# An antibody at the mixed helix-and-loop face of a DinB family protein

## The site and the starting antibody

The target is a DinB family protein from Flavobacteriaceae, and the sequence shown may be one domain of it. The site poses a chemical problem because very different surfaces sit side by side. Helices present charged and polar residues, among them E66, H70, H147, R150, E151 and K154. Close by lies a greasy area that includes L77, F78, F130 and F131. Around the edge run loops with acids such as D88 and D94, the basic residue R62, and exposed backbone near P87 and N90. A binder has to answer charge with charge, cover the greasy area, and keep the two kinds of contact in register.

The binder is an antibody Fv, a heavy-chain and a light-chain variable domain. Structures and outcomes alike are computed: every shift in binding described here is a prediction, not a measurement. Residues are numbered sequentially along each chain as shown.

Target sequence: MKKTTIKGYFILLFALSFNFSQAQVKKENLLQAWDNMTKMVVGTAKAMPAEHYSFKPMQELRDFAEQMSHTSGANYLFASVVKLETPDPNPVTDTKVKKEVIKQMENSFVFIQSGIEKLSTEDLVEEIEFFGNKMSRLQGILIMTSHLQREHGKSIIYARLNGVTPAKSGGW

Starting design: VH: EVQLVESGGGLVQPGGSLRLSCAASGFSLSEFAIHWVRQAPGKGLEWVAYIDLDIGMTSYADSVKGRFTISADTSKNTAYLQMNSLRAEDTAVYYCARIHVWSNSGNNYWGQGTLVTVSS VL: DIQMTQSPSSLSASVGDRVTITCRASQSISDYLAWYQQKPGKAPKLLIYSASSLKSGVPSRFSGSRSGTDFTLTISSLQPEDFATYYCQQGYEVSITFGQGTKVEIK

Predicted structure:
């Protein structure tokens, strides 16, 4: 009994430690990824000259201002879908002014990072409805993160087409 | 210049099928969502379906779930509404529209509409 | 579904009158509210987006306002070309919804 109880305690302790460590590591890595994406996306927007904010790579695509504001708006849309708090009023405006576009983006990233920071392990595994599909909140956040990476990829092309070097990550 | 042109409307018997087309120009369907909105004669606007290829999502009004399917062909820049098991209450002008949810954009665009009549 | 309750269903007014149309959301929708004008046989035309932002090219006699979940479209001095049906639309969810419409008739 004593021997079995001591073994059971150590096995349970390892299981608890493993769960806590994996949950913290995953959340911290997610926050680090968003911090790195913030630096790259915002830095690329800062590097783009204001006179190129109306640049369209093709007639049927967004101009640069619209593309960056779409990124900000999508952050808030996905935040609402994954049941993070959403701001009131709508913080994203229809602007071509470089400083305003960048400020909206910065605000959207702060909002997402703050929302993710407040989540518990139980919150991450909670089932949500994502556009009519059942999944965990973490799965929804991963879709949101994947969308941001695609939008960043687009911003790189906008920058390169204007002879601008895209910003680098601070921590990858 | 952004344009949306609906086609494929017509007269059909109850239980029949039609496919509506929404040909888009001036923007890419891979980048912008499309909604179908209908208006029965003398009635208000009713949302029907939504497709967003950028986020990979579709959604349907409860009144059409299981009967209607929205799709898109990016090579033709055209969205489709497949309407099966049609009922008299589906009689309406069907508009396709570019409406961005959670948007600060004043650039919503509507087609001219196509009439679907479901009658014996 | 978010329900949009629009009133009145119709009204008659003279040229020069101030006209007010209201729309109430069944829950908070922030400022994701659009106003449309529709004339017979035509598609809806966007007037106001984000509750109070005037679409480019729309006359300044049109304005929108918000108080909580209550939204108002105002025409400050009605003109003959303003004969139409007006709709509010929430854009808070992808399953967008419309008010029932307000028919404005010019005396």
């Amino acid at each position: 009994m004593k021997k079995t109880t001591i073994k059971g305690y150590f096995i349970l302790l390892f299981a608890l430690s493993f769960n806590f460590s994996q949950a913290q590591v995953k959340k911290e890595n997610l926050l680090q990824a968003w911090d790195n994406m913030t630096k790259m996306v915002v830095g690329t927007a800062k590097a783009m000259p204001a006179e190129h904010y109306s640049f369209k790579p093709m007639q049927e695509l967004r101009d640069f201002a619209e593309q960056m504001s779409h990124t900000s708006g999508a952050n808030y849309l996905f935040a609402s879908v994954v049941k993070l708090e959403t701001p009131d009023p709508n913080p994203v405006t229809d602007t071509k002014v470089k400083k305003e576009v960048i400020k909206q983006m910065e605000n959207s990233f702060v909002f997402i990072q703050s929302g993710i920071e407040k989540l518990s392990t139980e919150d991450l595994v909670e089932e949500i409805e994502f556009f009519g599909n059942k999944m965990s909140r973490l799965q929804g956040i991963l879709i949101m993160t994947s969308h941001l990476q695609r939008e960043h990829g687009k911003s790189i092309i906008y920058a390169r087409l204007n002879g601008v070097t895209p910003a680098k990550s601070g921590g990858w | 210049e952004v344009q949306l042109v609906e086609s494929g409307g017509g007269l059909v018997q109850p239980g029949g099928s039609l496919r509506l087309s929404c040909a888009a120009s001036g923007f890419s369907l891979s980048e912008f969502a499309i909604h179908w909105v209908r208006q029965a004669p003398g009635k208000g606007l009713e949302w029907v379906a939504y497709i967003d290829l950028d986020i990979g999502m579709t959604s349907y009004a409860d009144s059409v779930k299981g009967r209607f399917t929205i799709s898109a062909d990016t090579s033709k820049n055209t969205a489709y509404l497949q309407m099966n098991s049609l009922r008299a209450e589906d009689t309406a002008v069907y508009y396709c529209a570019r409406i961005h949810v959670w948007s600060n954009s004043g650039n919503n665009y509507w087609g001219q509409g196509t009439l679907v009549t479901v009658s014996s | 579904d978010i329900q949009m309750t629009q009133s009145p269903s119709s009204l008659s007014a003279s040229v020069g009158d101030r006209v007010t149309i209201t729309c109430r959301a069944s829950q908070s929708i922030s400022d994701y509210l659009a106003w449309y004008q529709q004339k017979p046989g035509k598609a809806p035309k966007l007037l106001i987006y984000s509750a109070s932002s005037l679409k480019s090219g729309v006359p300044s006699r049109f304005s929108g306002s918000r108080s909580g979940t209550d939204f108002t479209l105002t025409i400050s001095s009605l003109q003959p070309e303003d004969f139409a049906t007006y709709y509010c639309q929430q854009g808070y969810e992808v399953s967008i919804t419309f008010g029932q419409g307000t028919k404005v008739e010019i005396k």

Each step applies its mutations to the working design, the best version so far.

## Heavy-chain loops around R62 and H70

The first step makes two mutations, heavy-chain F32M and heavy-chain H100F. The predicted effect is negative, so neither is carried forward. F32, in CDR-H1, lies against the target's R62, and methionine keeps only a loose touch there. H100, in CDR-H3, grazes the target's H70, and phenylalanine loses even that. Heavy-chain E31 also lets go of L61, while heavy-chain D54 gains a salt bridge with R150. A likely factor is that methionine lacks the aromatic ring that can stack on an arginine, though the pair is not separated.

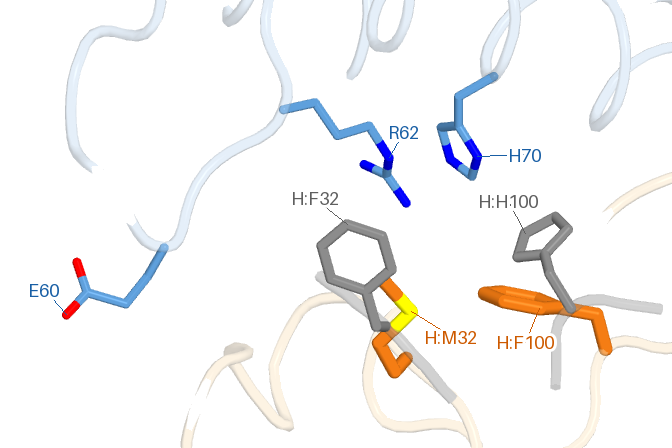
Heavy-chain F32M and H100F near the target's E60, R62 and H70, with the old side chains in gray, the new ones in orange and the target's residues in blue. Dashes in these pictures mark polar contacts in a single prediction; the text goes by what most predictions agree on, which may be fewer bonds.

The next step combines three heavy-chain mutations: D54E in CDR-H2, with S103E and S105N in CDR-H3. Here the predicted effect is positive, and all three join the working design. E54 keeps the hydrogen bonds to the target's H70 and H147 and the salt bridge with K154, and now also rests against H147. E103 replaces a glancing touch on N90 with a salt bridge to R62 and a hydrogen bond to H70. N105 settles against D94. The added acid at 103 probably suits this basic corner, but the three mutations share the credit.

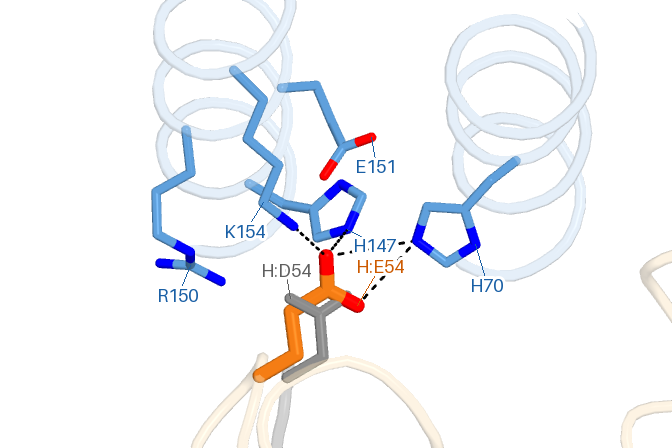
Heavy-chain D54E beside the target's H70, H147, R150, E151 and K154.

Heavy-chain E31D and light-chain Y92L come together in the following step. The predicted effect is negative, and the working design is unchanged. E31, in CDR-H1, touches L61, holds R62 through a backbone hydrogen bond, and forms salt bridges with R62 and K154. D31 keeps no lasting contact with the target. Light-chain Y92, in CDR-L3, gives up its hydrogen bond to T86 for loose touches on L77, S80, V81 and F131. Aspartate has the same charge as glutamate but a shorter side chain, which may leave it out of reach. The share owed to Y92L stays open.

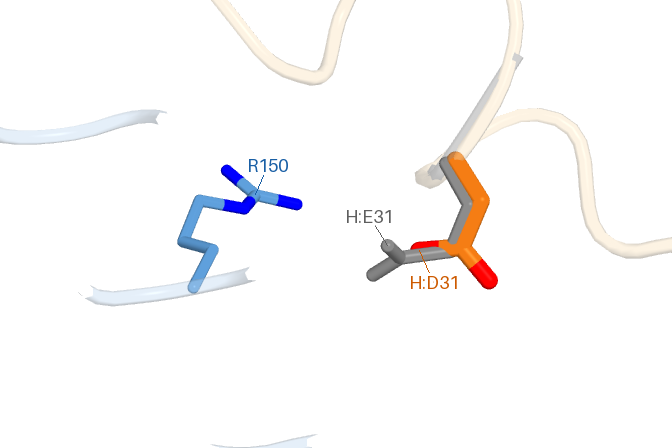
Heavy-chain E31D near the target's R150, with the old binder laid onto the new pose.

Heavy-chain F32M is then tried again, this time with heavy-chain T58A in CDR-H2. The predicted effect is strongly negative, and both are dropped. M32 again only grazes R62, and A58 retains a faint touch on N133 but not on F131. Nearby, heavy-chain E31 loses its salt bridge with R62, M57 moves from F131 to N133, and N104 loses its hydrogen bond to the backbone of V92. Heavy-chain Y50 gains one to the backbone of F131. The missing aromatic ring at 32 remains a plausible part of the cause.

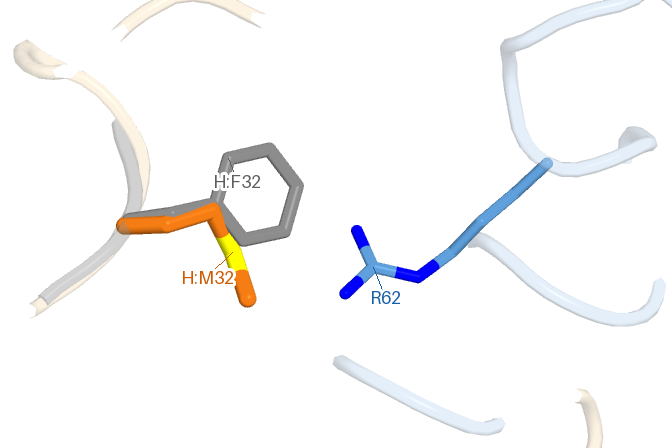
Heavy-chain F32M near the target's R62, with the old binder laid onto the new pose.

## Heavy-chain F27 and the loops at the light-chain edge

This step introduces tryptophan twice, as heavy-chain F27W and light-chain Y92W. A strongly negative predicted effect follows, and the working design stands. F27, in CDR-H1, only brushes E60, and so does W27. At light-chain 92, the hydrogen bond to T86 disappears and tryptophan merely skims S80 and T86. Contacts made by heavy-chain W102 with G73, N104 with V92 and N105 with D94 are lost too. Tryptophan's extra bulk may disturb the fit, but the contacts cannot say at which position.

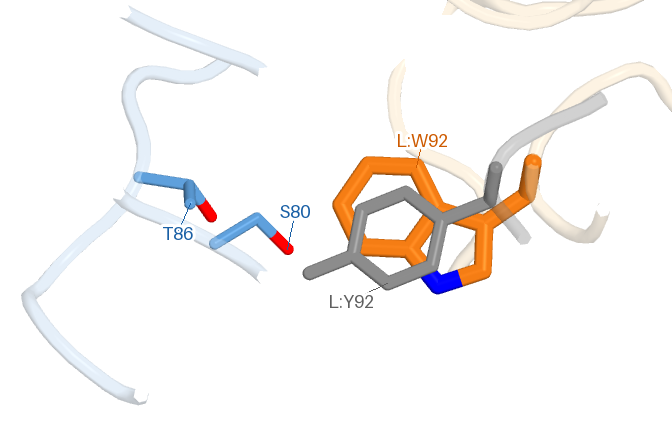
Light-chain Y92W beside the target's S80 and T86.

Heavy-chain F27G and light-chain S30D make up the next step. The predicted effect is strongly negative, and neither is kept. Light-chain S30, in CDR-L1, hydrogen-bonds to the backbone of P87 and to D88, and rests against D88. The model places neither replacement reliably, so the new contacts cannot be read. An aspartate at 30 would bring negative charge towards the target's own acid, D88, which is a likely source of repulsion. The loss of F27 may matter as well.

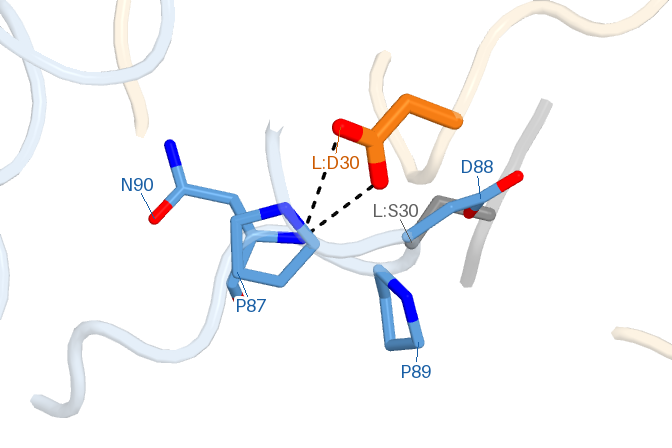
Light-chain S30D near the target's P87, D88, P89 and N90.

Next, heavy-chain W102F is paired with light-chain D31G. Again the predicted effect is strongly negative, and the working design is retained. W102, in CDR-H3, covers G73, A74 and L77, and its backbone hydrogen-bonds to N90. F102 keeps only L77. Light-chain D31, in CDR-L1, sits against P89 and N90 and hydrogen-bonds to the backbone of N90, whereas glycine holds nothing there. Light-chain S28 picks up a hydrogen bond to D88, but S30 and Y92 lose their contacts with D88 and T86. Phenylalanine's smaller ring probably covers less of the helix, though D31G could contribute just as much.

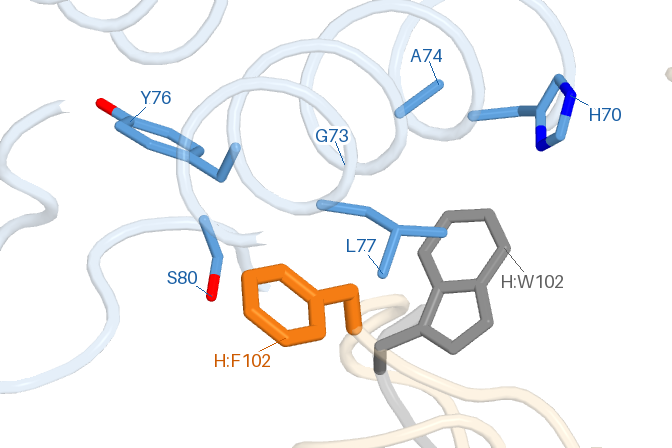
Heavy-chain W102F near the target's H70, G73, A74, Y76, L77 and S80.

## CDR-H1 and CDR-H2 against the helices

Three CDR-H1 mutations arrive at once: heavy-chain F27R, S28M and E31W. Their joint predicted effect is strongly negative, and none is carried forward. F27 and S28 only graze E60 beforehand, while E31 carries the salt bridges with R62 and K154. None of the three new side chains can be placed with confidence. Tryptophan has no charge to offer those two basic residues, which probably hurts, but the step cannot divide the blame.

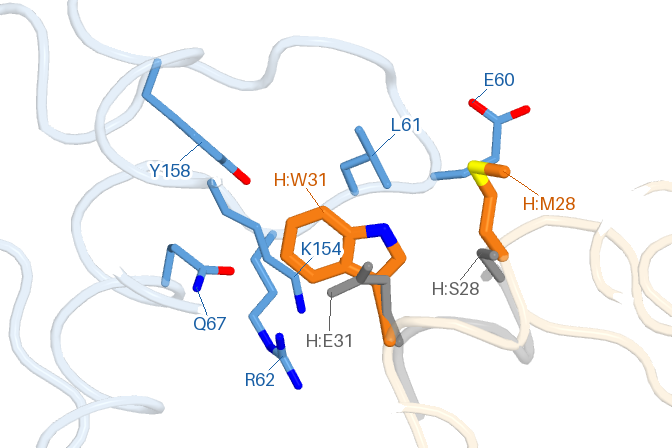
Heavy-chain E31W and S28M near the target's E60, L61, R62, Q67, K154 and Y158.

The following step joins heavy-chain S28R with heavy-chain I55Y. The predicted effect is strongly negative, and the working design remains. R28 gains a firmer contact with E60. I55, in CDR-H2, sits among F78, F131 and H147. Y55 adds hydrogen bonds to H70 and H147 and keeps F78 and H147, but gives up F131. Tyrosine is larger and more polar than isoleucine, so it may fit this greasy spot poorly despite its new hydrogen bonds.

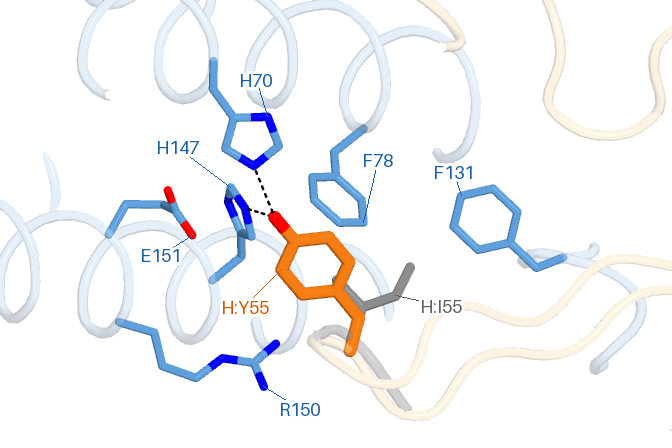
Heavy-chain I55Y among the target's H70, F78, F131, H147, R150 and E151.

Heavy-chain G26H and heavy-chain E54T are tested together. The predicted effect is negative, and both are set aside. At 26, in CDR-H1, the slight touch on E60 hardly changes. At 54, the hydrogen bonds to H70, H147 and R150 and the salt bridge with K154 all vanish, leaving T54 resting on R150. Heavy-chain M57 also shifts from F130 and F131 to N133, N104 loses V92, and I55 reaches I143. Threonine carries no charge to pair with K154, which is a likely part of the decline.

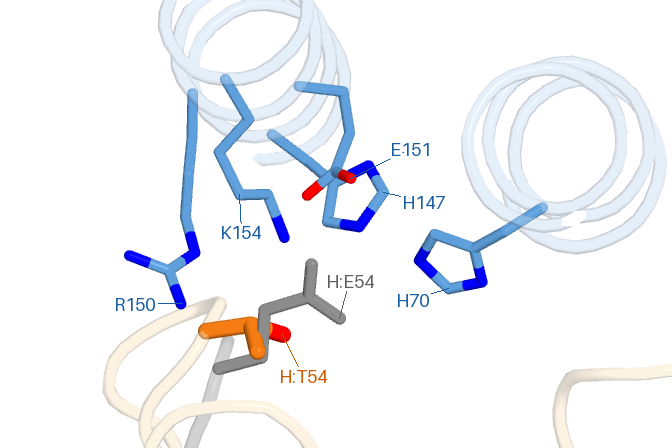
Heavy-chain E54T near the target's H70, H147, R150, E151 and K154.

## Light-chain Y92, heavy-chain E54 and CDR-H3

Now heavy-chain S28T is combined with light-chain Y92D. The predicted effect is strongly negative, and the working design does not change. T28 touches E60 and L61 only lightly. D92 loses the hydrogen bond to T86 and hovers near L77 and S80. Light-chain S30 also loses its contacts with P87 and D88, and heavy-chain N104 loses V92. A charged side chain beside the nonpolar L77 is probably unfavorable, but S28T is not ruled out.

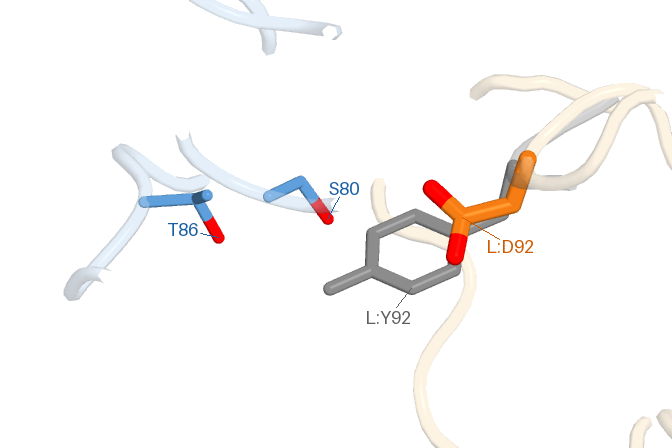
Light-chain Y92D beside the target's S80 and T86.

Heavy-chain E54D and heavy-chain N104R form the next pair. The predicted effect is negative, and neither enters the working design. D54 keeps H147, the backbone hydrogen bond to R150 and the K154 salt bridge, and adds a salt bridge with R150, but it drops H70 and no longer rests against H147. R104, in CDR-H3, hydrogen-bonds to the backbones of N90 and V92. Elsewhere, heavy-chain W102 gains H70 and light-chain Y32 gains L77, while M57 loses F131, E103 loses H70 and light-chain S30 loses P87. With gains and losses this mixed, the contacts do not settle the cause.

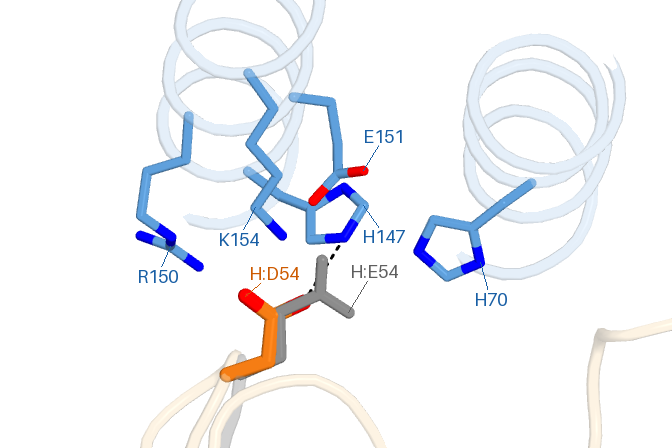
Heavy-chain E54D near the target's H70, H147, R150, E151 and K154.

Heavy-chain N107R and light-chain V94I are introduced together. The predicted effect is positive, and both become part of the working design. N107, in CDR-H3, has no lasting contact with the target, while R107 forms salt bridges with E66 and D94. Light-chain I94, in CDR-L3, rests on F131 just as valine does. A positive charge facing two acids is a sensible explanation, though V94I may add something too.

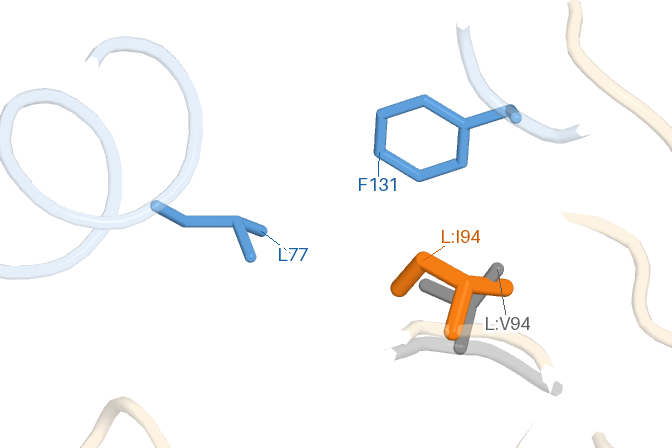
Light-chain V94I near the target's L77 and F131.

## The F130–F131 strand, the D88 loop and the light-chain rim

Heavy-chain I55Y returns, now with light-chain I94A. The predicted effect is strongly negative, and the working design is kept. Both original isoleucines contact F131, and I55 also touches F78 and H147. Neither replacement is placed reliably. Alanine offers far less nonpolar surface than isoleucine, which may weaken the hold on F131. I55Y has now appeared in two large declines with different partners, which casts suspicion on it without isolating it.

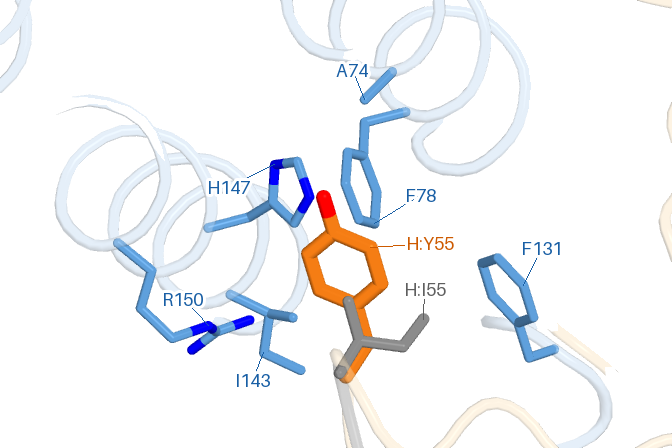
Heavy-chain I55Y near the target's A74, F78, F131, I143, H147 and R150, with the variant laid onto the earlier design's pose.

Light-chain S30V and light-chain Y32H, both in CDR-L1, are tried as a pair. The predicted effect is neutral, and the working design stays in place. V30 gives up the hydrogen bonds to P87 and D88 but still rests on D88 and reaches P89. H32 remains against N90, as tyrosine does. Heavy-chain W102 trades H70, G73 and A74 for Y76 and S80, and E103 comes to rest on H70. The new contacts may simply offset the lost ones.

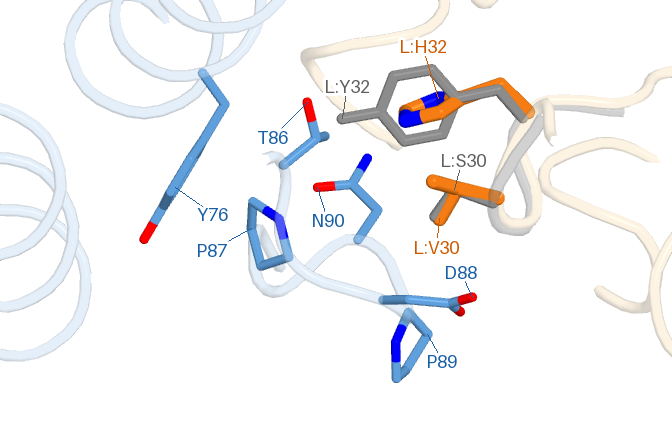
Light-chain S30V and Y32H near the target's Y76, T86, P87, D88, P89 and N90.

Heavy-chain S28R appears again, paired with heavy-chain M57L. There is no clear predicted effect in either direction, and neither mutation is adopted. S28 shares a backbone-to-backbone hydrogen bond with E60, and R28 instead lies against that residue. In CDR-H2, L57 covers F130 and F131 as M57 does. Leucine and methionine are both nonpolar and similar in size, which fits the unchanged result.

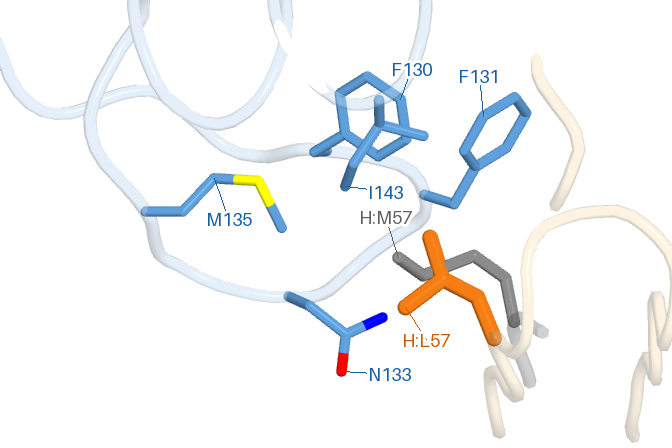
Heavy-chain M57L near the target's F130, F131, N133, M135 and I143.

Light-chain S53R and light-chain Y92L are made together. The predicted effect is positive, and both are carried forward. Position 53, in CDR-L2, has no lasting contact with the target before or after. L92 loses the hydrogen bond to T86 and only skims S80 and T86. The contacts do not explain the gain, and the two mutations cannot be told apart.

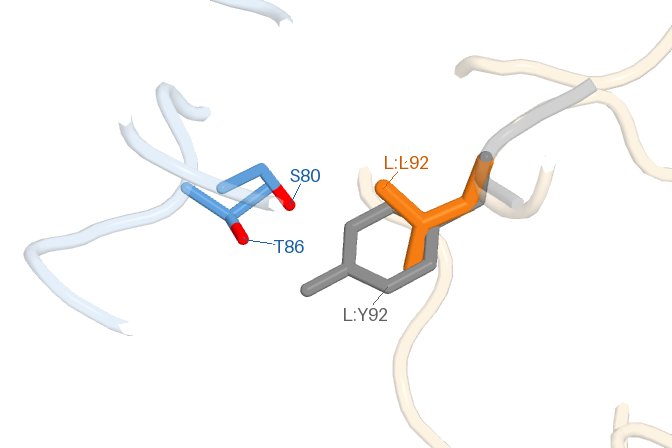
Light-chain Y92L beside the target's S80 and T86.

This last version is the best overall. It combines heavy-chain D54E, S103E, S105N and N107R with light-chain V94I, S53R and Y92L, and its predicted improvement over the starting design is large.

Final design: VH: EVQLVESGGGLVQPGGSLRLSCAASGFSLSEFAIHWVRQAPGKGLEWVAYIDLEIGMTSYADSVKGRFTISADTSKNTAYLQMNSLRAEDTAVYYCARIHVWENNGRNYWGQGTLVTVSS VL: DIQMTQSPSSLSASVGDRVTITCRASQSISDYLAWYQQKPGKAPKLLIYSASRLKSGVPSRFSGSRSGTDFTLTISSLQPEDFATYYCQQGLEISITFGQGTKVEIK

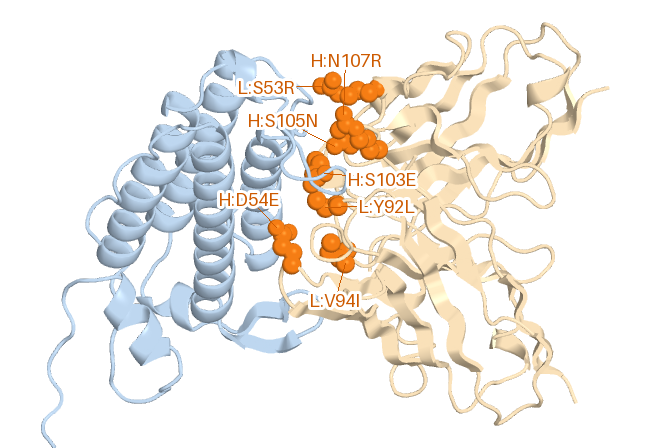
The whole final complex, with the target in pale blue, the binder in pale orange, and the side chains that differ from the start as orange spheres.

## What this site wants from a binder

The predictions favor acids in the heavy chain where the target is basic. Glutamate at 31 faces R62 and K154, and both aspartate and tryptophan there accompany declines. Glutamate at 54 works around H70, H147, R150 and K154, while threonine and aspartate each come with a loss. E103 adds a link to R62 and H70. On the acidic side, arginine at heavy-chain 107 meets E66 and D94.

The greasy area calls for nonpolar side chains of the right size. Isoleucine suits heavy-chain 55, and tyrosine is best avoided there. Methionine or leucine serves at 57. Valine or isoleucine suits light-chain 94, whereas alanine looks too small. Keeping the aromatic residues at heavy-chain 32 and 102 is also the safer choice, as methionine at 32 and phenylalanine at 102 appear only in declines.

At the light-chain edge, position 30 seems to accept serine or valine, but an acid facing D88 looks risky. D31 is worth keeping for its contacts with P89 and N90. At 92, leucine appears in one gain and one decline, so the hydrogen bond to T86 seems dispensable, while tryptophan and aspartate come only with large losses.

Heavy-chain 27 deserves caution: tryptophan, glycine and arginine all accompany large declines, although F27 hardly meets the target. Almost every lesson here comes from mutations made together, so testing them singly would show which ones truly matter.